Client: Which surface of this STAS/SEC14 domain-containing protein from Labilibaculum does my helical minibinder cover?

The target sequence is MPDIYRYSILKDIGLIIQYHQNNITKNKMQQLKSDIINDKDFDPKFGFIVDLRNANINLTEDELLEYGNWVKENVKLKGLMRLVLLTSTPDHVAKTILFTLNENISPLQYKTFSTVEASIRWLNIDNCHLDYVTRAIEKLFVD

The starting binder is MSEEEAREMYERFLSGIREKLARFGPEQQLKKLKELVETAEGLFYPKILARAVLEVAEELGFPEVVEEAEEILRQ

Predicted starting complex, target first:
Amino acid sequence: MPDIYRYSILKDIGLIIQYHQNNITKNKMQQLKSDIINDKDFDPKFGFIVDLRNANINLTEDELLEYGNWVKENVKLKGLMRLVLLTSTPDHVAKTILFTLNENISPLQYKTFSTVEASIRWLNIDNCHLDYVTRAIEKLFVD
Amino acid sequence: MSEEEAREMYERFLSGIREKLARFGPEQQLKKLKELVETAEGLFYPKILARAVLEVAEELGFPEVVEEAEEILRQ
Repeated sequence: MPDIYRYSILKDIGLIIQYHQNNITKNKMQQLKSDIINDKDFDPKFGFIVDLRNANINLTEDELLEYGNWVKENVKLKGLMRLVLLTSTPDHVAKTILFTLNENISPLQYKTFSTVEASIRWLNIDNCHLDYVTRAIEKLFVD
Repeated sequence: MSEEEAREMYERFLSGIREKLARFGPEQQLKKLKELVETAEGLFYPKILARAVLEVAEELGFPEVVEEAEEILRQ
């Protein structure tokens, strides 16, 4: 299976979605984040969903910390952005939850959830958008 | 989820939370444990994390978190 790094900005509801498949590495994640923050539709007030459900998180704890510090230094955020780490496997859940306990690595607020519904609820996105968000993520998987 | 997988996940949470919280003072420990309770409610298997949070909260002396985790366990 190919490695996938894709994103979409859903301006109408204030949401940035990222989709990943197979291996995730620090350098490619940095490049994707750079592409997102330089996108003309990027808004630091938007929420994030990073869909990791089909990914292999091949980052060490040190690499995760390095990535978090890189985001802090290179992403000029004026407020708290909320970012959901959307997970499916026990390994995803354990890695991401323990990562979120490292308070000093990012200006972002991170939470781990297993469903799109829990994700948008925490992001304060009305549940009436659940199907819309689900289909938008599916487009990233299909394309 | 198998009973063995659930036990392994619980032990990973328990040891990981203990390790990560050990370097923080009580105010930050409380804050992070409350955030973990909220996180547990959004997982497919909320009780696994909730049990680990309950045990750590008892060890560190945060009865508010103990009550919150117990509420999840009663669901």

Consultant: It covers the target helix running from P90 to L101 and the neighbouring strand, K111 to F113, with the loop beyond. The middle of this surface is largely hydrophobic, with charged residues such as E61, D91 and K111 around the rim. All structures and binding effects here are computed, not measured.

Client: What does L36Y do, in the binder's second helix?

Consultant: Predicted affinity falls sharply. Leucine rests against target L101, whereas the tyrosine mutant cannot be placed reliably on the target. The larger ring may simply not fit.

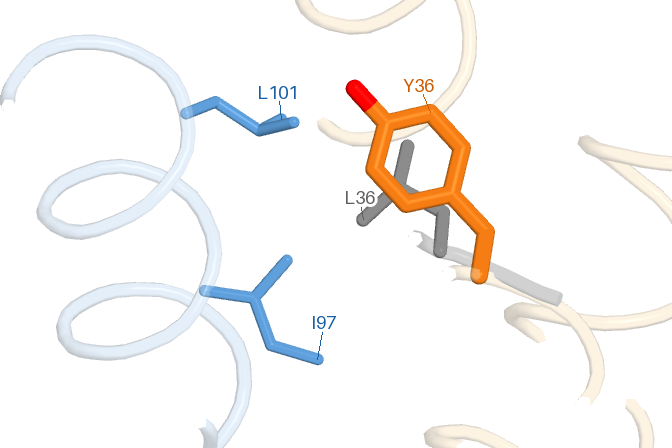
L36Y beside target I97 and L101, with the old side chain gray, the new one orange and target residues blue. The close-ups each come from a single predicted structure, whose polar contacts are dashed; the description keeps to bonds found in a majority of the models.

Client: How about L43E, in the loop after that helix?

Consultant: It is predicted to improve binding, so this mutant becomes the baseline. Leucine contacts target V93, T112 and F113, while glutamate only grazes S114. The binder shifts: its F13 and K20 reach target L98 and its L36 reaches I97, although its M9 leaves V93 and its R12 loses D91 and A94. The benefit may come from this repositioning more than from glutamate's own contacts.

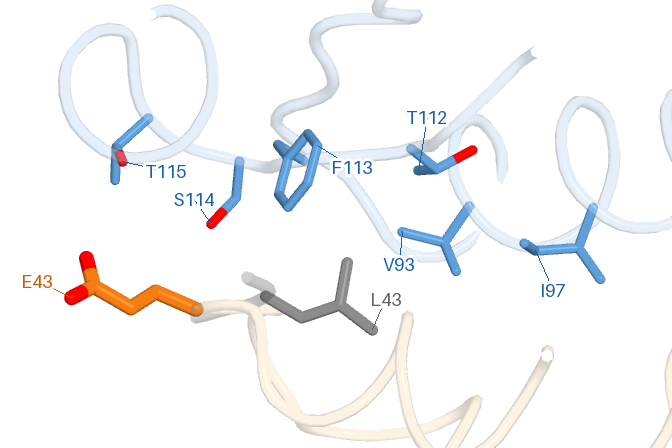
L43E with target V93, I97 and T112 to T115.

Client: And L49V, in the third helix?

Consultant: The predicted effect is strongly negative. Leucine sits against target I97, which the shorter valine hardly reaches. Binder R12 regains its salt bridge to target D91, but L36 also leaves I97. Hydrophobic coverage of that isoleucine seems important.

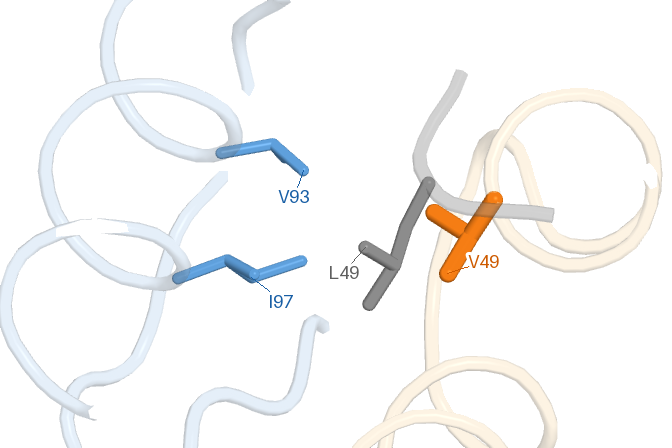
L49V with target V93 and I97.

Client: What happens with I17N, in the first helix?

Consultant: It is predicted to be severely damaging. Isoleucine meets target L101; with asparagine, no dependable binding arrangement emerges. Burying a polar amide against leucine probably costs hydrogen bonds to water and offers little in return.

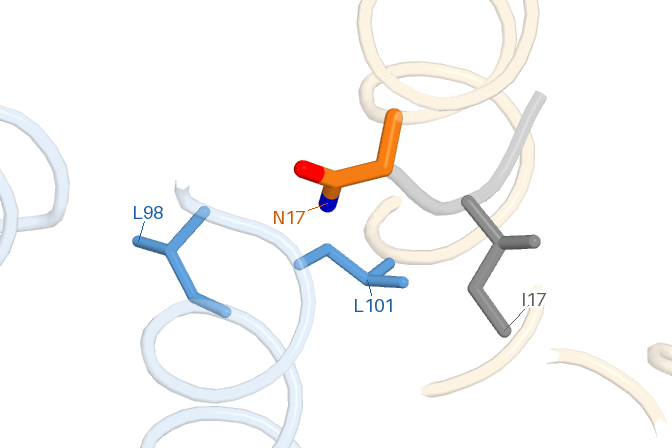
I17N with target L98 and L101.

Client: What about I48V, in the third helix?

Consultant: Predicted affinity falls. Isoleucine touches target P90 and V93, but valine, one carbon smaller, keeps no consistent contact. New contacts from binder F24 to target E103 and binder K32 to target L101 apparently do not compensate.

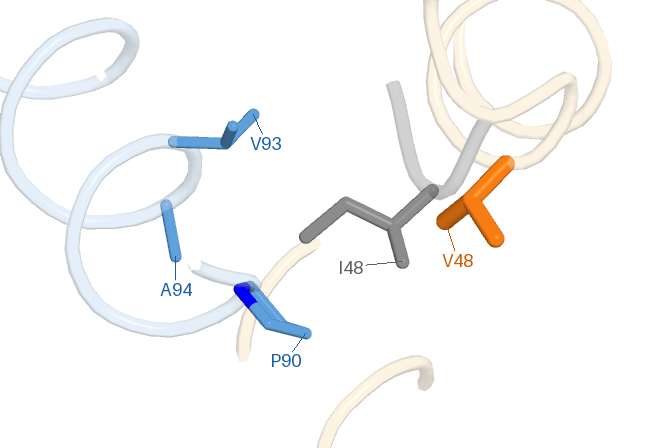
I48V with target P90, V93 and A94.

Client: How does E43D+I48T fare?

Consultant: The pair is predicted to impair binding. Aspartate hydrogen-bonds to target S114, including its backbone, where glutamate merely brushed it. Threonine, however, loses isoleucine's contacts with target P90 and V93, and binder F13 leaves A94 and L98. The resemblance to I48V makes position 48 a suspect, though neither replacement is isolated here.

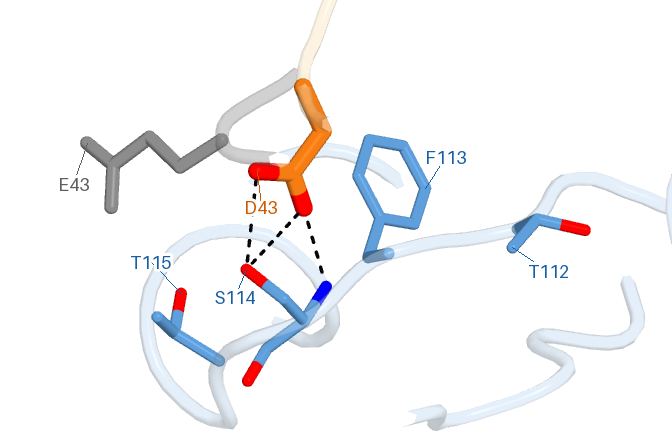
E43D with target T112, F113, S114 and T115.

Client: And P46I, early in the third helix?

Consultant: The predicted effect is negative. Proline lies against target P90, while isoleucine finds no stable partner and the binder shifts. Proline often suits the start of a helix, so its rigid backbone may matter alongside the contact.

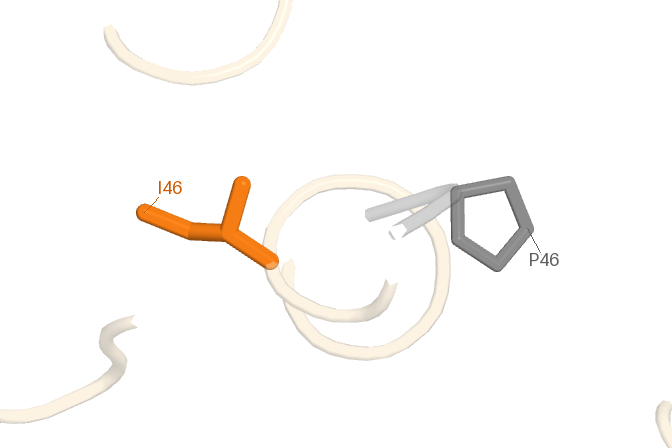
P46I, with the old binder laid onto the new pose and no target residue close enough to draw.

Client: What comes of F13V+L49E?

Consultant: Predicted affinity drops steeply. In the baseline, binder F13 covers target A94, I97 and L98, and L49 also meets I97. The mutant has no reliably modelled position. Shrinking one side chain and charging the other plausibly undermines this hydrophobic patch, but their shares cannot be separated.

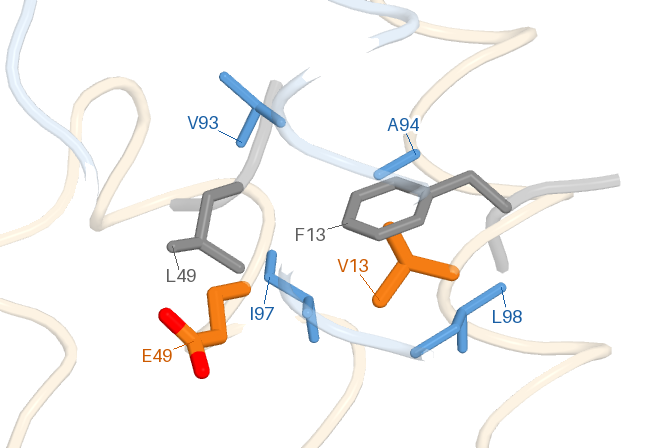
F13V+L49E with target V93, A94, I97 and L98.

Client: What does G42A do, at the end of the second helix?

Consultant: It is predicted to be damaging. Alanine makes fuller contact with target F113 than glycine does, and binder R12 recovers D91, but the binder's F13 and K20 leave L98 and its L36 leaves I97. The added methyl may nudge the binder away from the target helix.

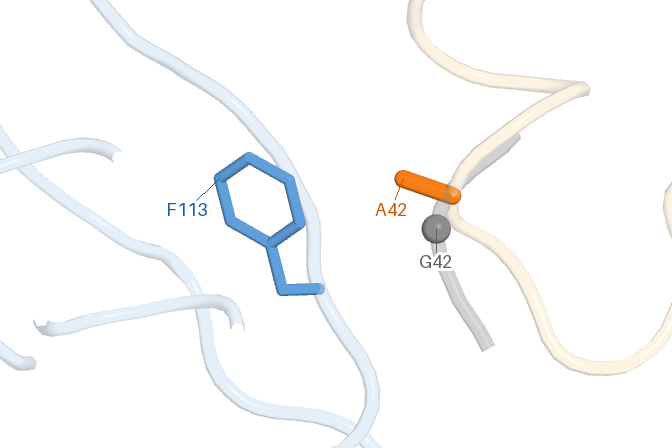
G42A with target F113.

Client: How about M9L+F13L, both in the first helix?

Consultant: The pair is predicted to be advantageous and joins L43E in the baseline. L9 keeps methionine's contact with target P90 and adds A94. L13 retains only I97 of phenylalanine's partners, and binder L36 leaves I97. Binder R12 regains A94 and the D91 salt bridge, though it nears the positive target K95. The leucines may seat this helix better, but neither can be credited alone.

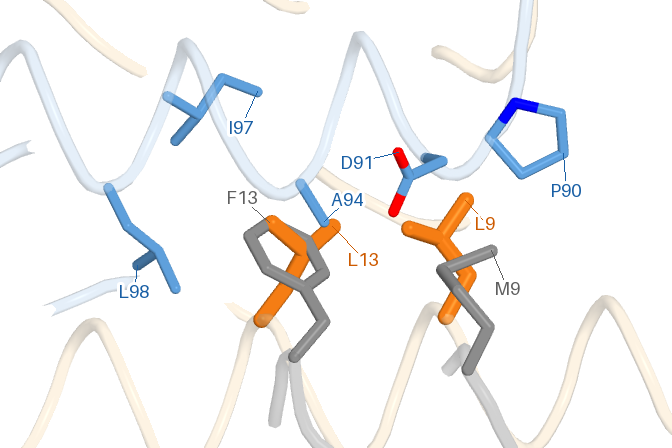
M9L+F13L with target P90, D91, A94, I97 and L98.

Client: And L36M+E43K?

Consultant: It is predicted to be tolerated, with essentially no change, so the baseline stays. Flexible methionine preserves leucine's contact with target L101. Glutamate 43 now lies against target T112; lysine keeps that contact and adds I97. Binder R23 also forms a salt bridge with target E103, yet there is no net predicted gain.

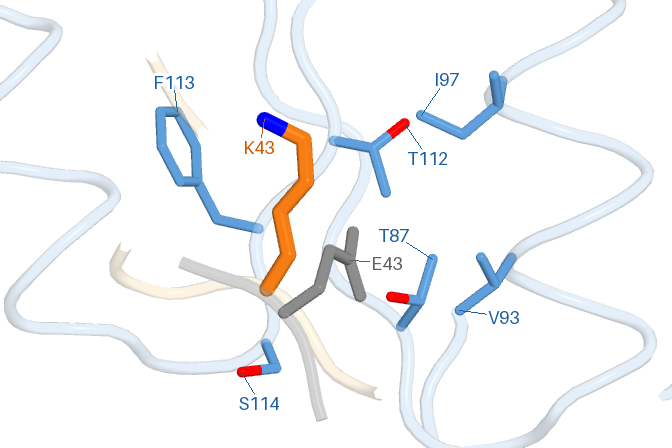
E43K with target V93, I97, T112, F113 and S114.

Client: What follows from R12D, in the first helix?

Consultant: Predicted affinity falls. Arginine pairs with target D91 and leans on A94, whereas aspartate only skims A94 and L98. Losing the salt bridge and placing a negative charge near D91 probably outweigh any relief from repulsion by K95.

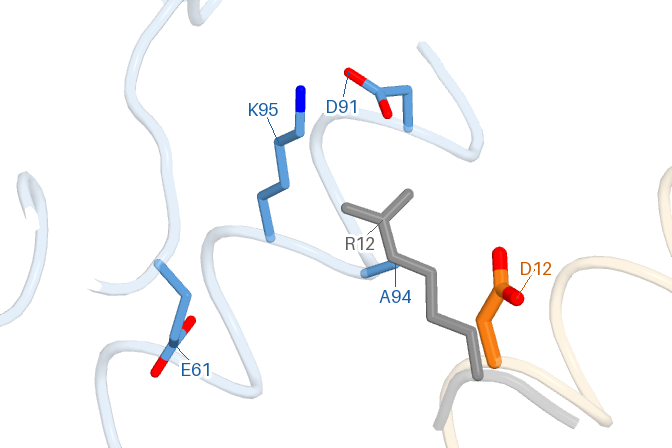
R12D with target E61, D91, A94 and K95.

Client: What about L9R?

Consultant: It is predicted to impair binding greatly. Leucine fits against target P90 and A94, while arginine makes only glancing contact with P90 and D91. Binder R12 also loses its salt bridge. A long, charged side chain seems ill suited to this nonpolar spot, even with an aspartate nearby.

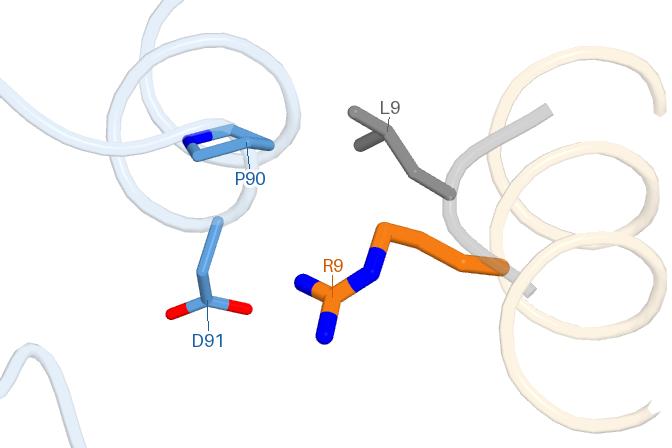
L9R with target P90 and D91, the old binder laid onto the new pose.

Client: How does I17V fare?

Consultant: The predicted effect is neutral, and the baseline keeps isoleucine. Both side chains contact target L101, suggesting that a slightly smaller branched hydrocarbon does the same job.

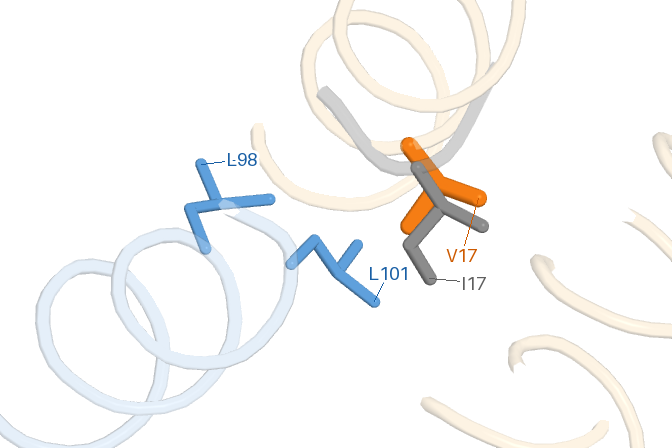
I17V with target L98 and L101.

Client: And I17W?

Consultant: Predicted affinity plunges. Tryptophan keeps the contact with target L101 and adds I97, so the contacts alone do not explain it; crowding is plausible. Together with asparagine and valine, this suggests that position 17 needs something both nonpolar and compact.

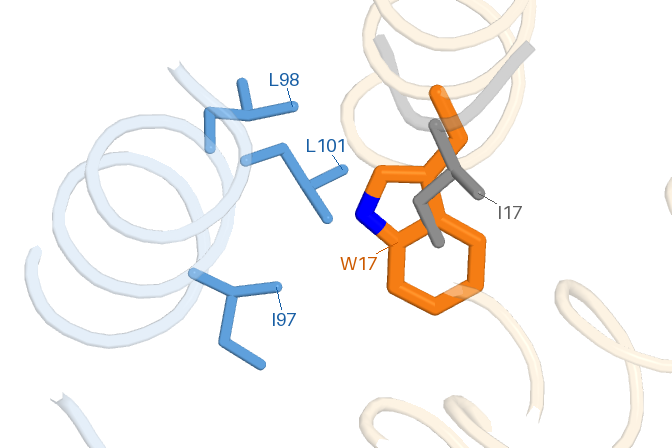
I17W with target I97, L98 and L101.

Client: What does L21R do, further along that helix?

Consultant: The predicted effect is heavily negative. Leucine only brushes target L101, and arginine has no lasting target contact. That small loss hardly accounts for the outcome; perhaps leucine supports the binder's own core, where a charge would be disruptive.

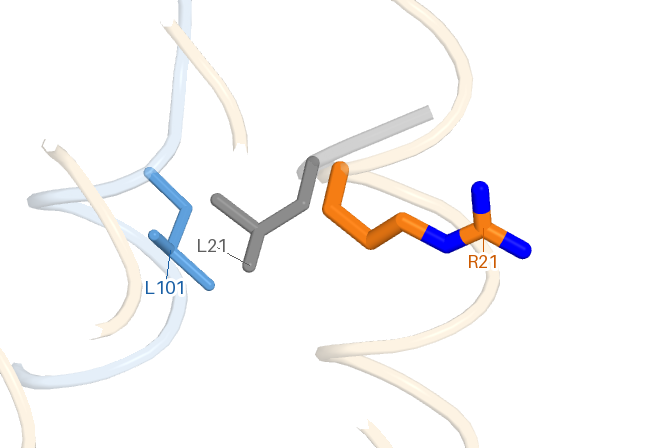
L21R with target L101.

Client: What happens with E43L?

Consultant: Predicted affinity rises, and this mutant becomes the baseline. Leucine keeps glutamate's contact with target T112 and adds F113. Binder F44 gains target T115, while binder Y45 leaves P90 and V93. This reverses L43E, which was favored with M9 and F13 present, so the preference at 43 appears to depend on the rest of the interface.

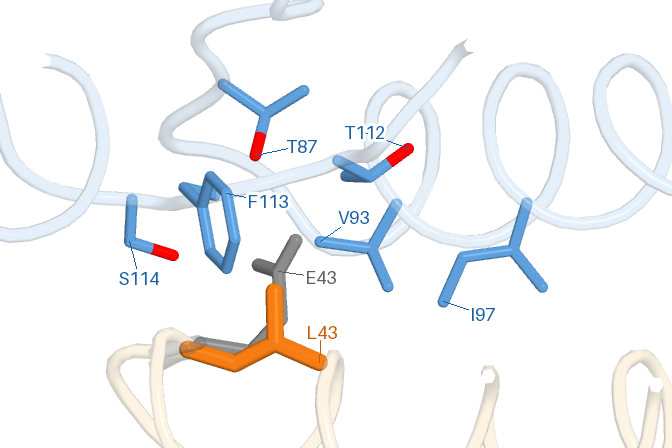
E43L with target V93, I97, T112, F113 and S114.

Client: Which design comes out best overall?

Consultant: That last baseline. It differs from the start only by M9L+F13L, yet is predicted to bind far better, with a confidently modelled interface.

Its sequence is MSEEEARELYERLLSGIREKLARFGPEQQLKKLKELVETAEGLFYPKILARAVLEVAEELGFPEVVEEAEEILRQ

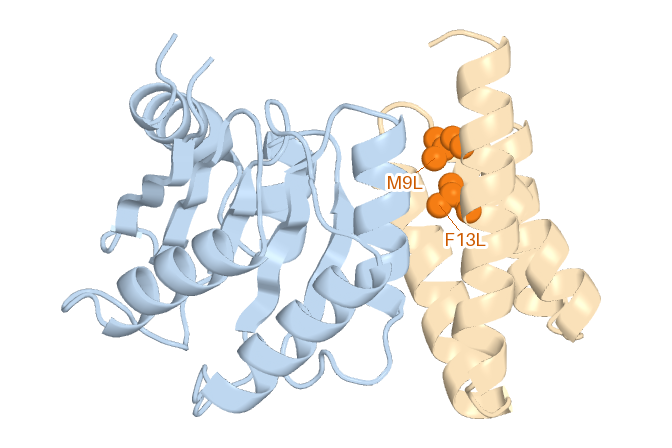
The final complex, with the target pale blue, the binder pale orange and side chains that differ from the start as orange spheres.

Client: So what does this target want from a binder?

Consultant: The predictions favor aliphatic side chains of the right size along the target helix: binder L9 against P90 and A94, L13 and L49 against I97, and I17 and L36 against L101. Valine serves at 17, and methionine is tolerated at 36 alongside E43K. They also favor keeping binder L21, P46 and I48.

At the rim, binder R12 is favored for its salt bridge to target D91. The final model also pairs binder K20 with target E61 and binder E38 with target K111, though no replacement probes those links. Beside the strand, the backbones of binder G42 and F44 hydrogen-bond to target S114. Glycine is preferred to alanine at 42, and leucine to glutamate at 43 once L9 and L13 are present.

The predictions argue against tryptophan or asparagine at 17, tyrosine at 36, arginine at 9 or 21, aspartate at 12, and shortening 48 or 49 to valine. They favor a snug hydrophobic fit in the middle, with complementary charges at the edge.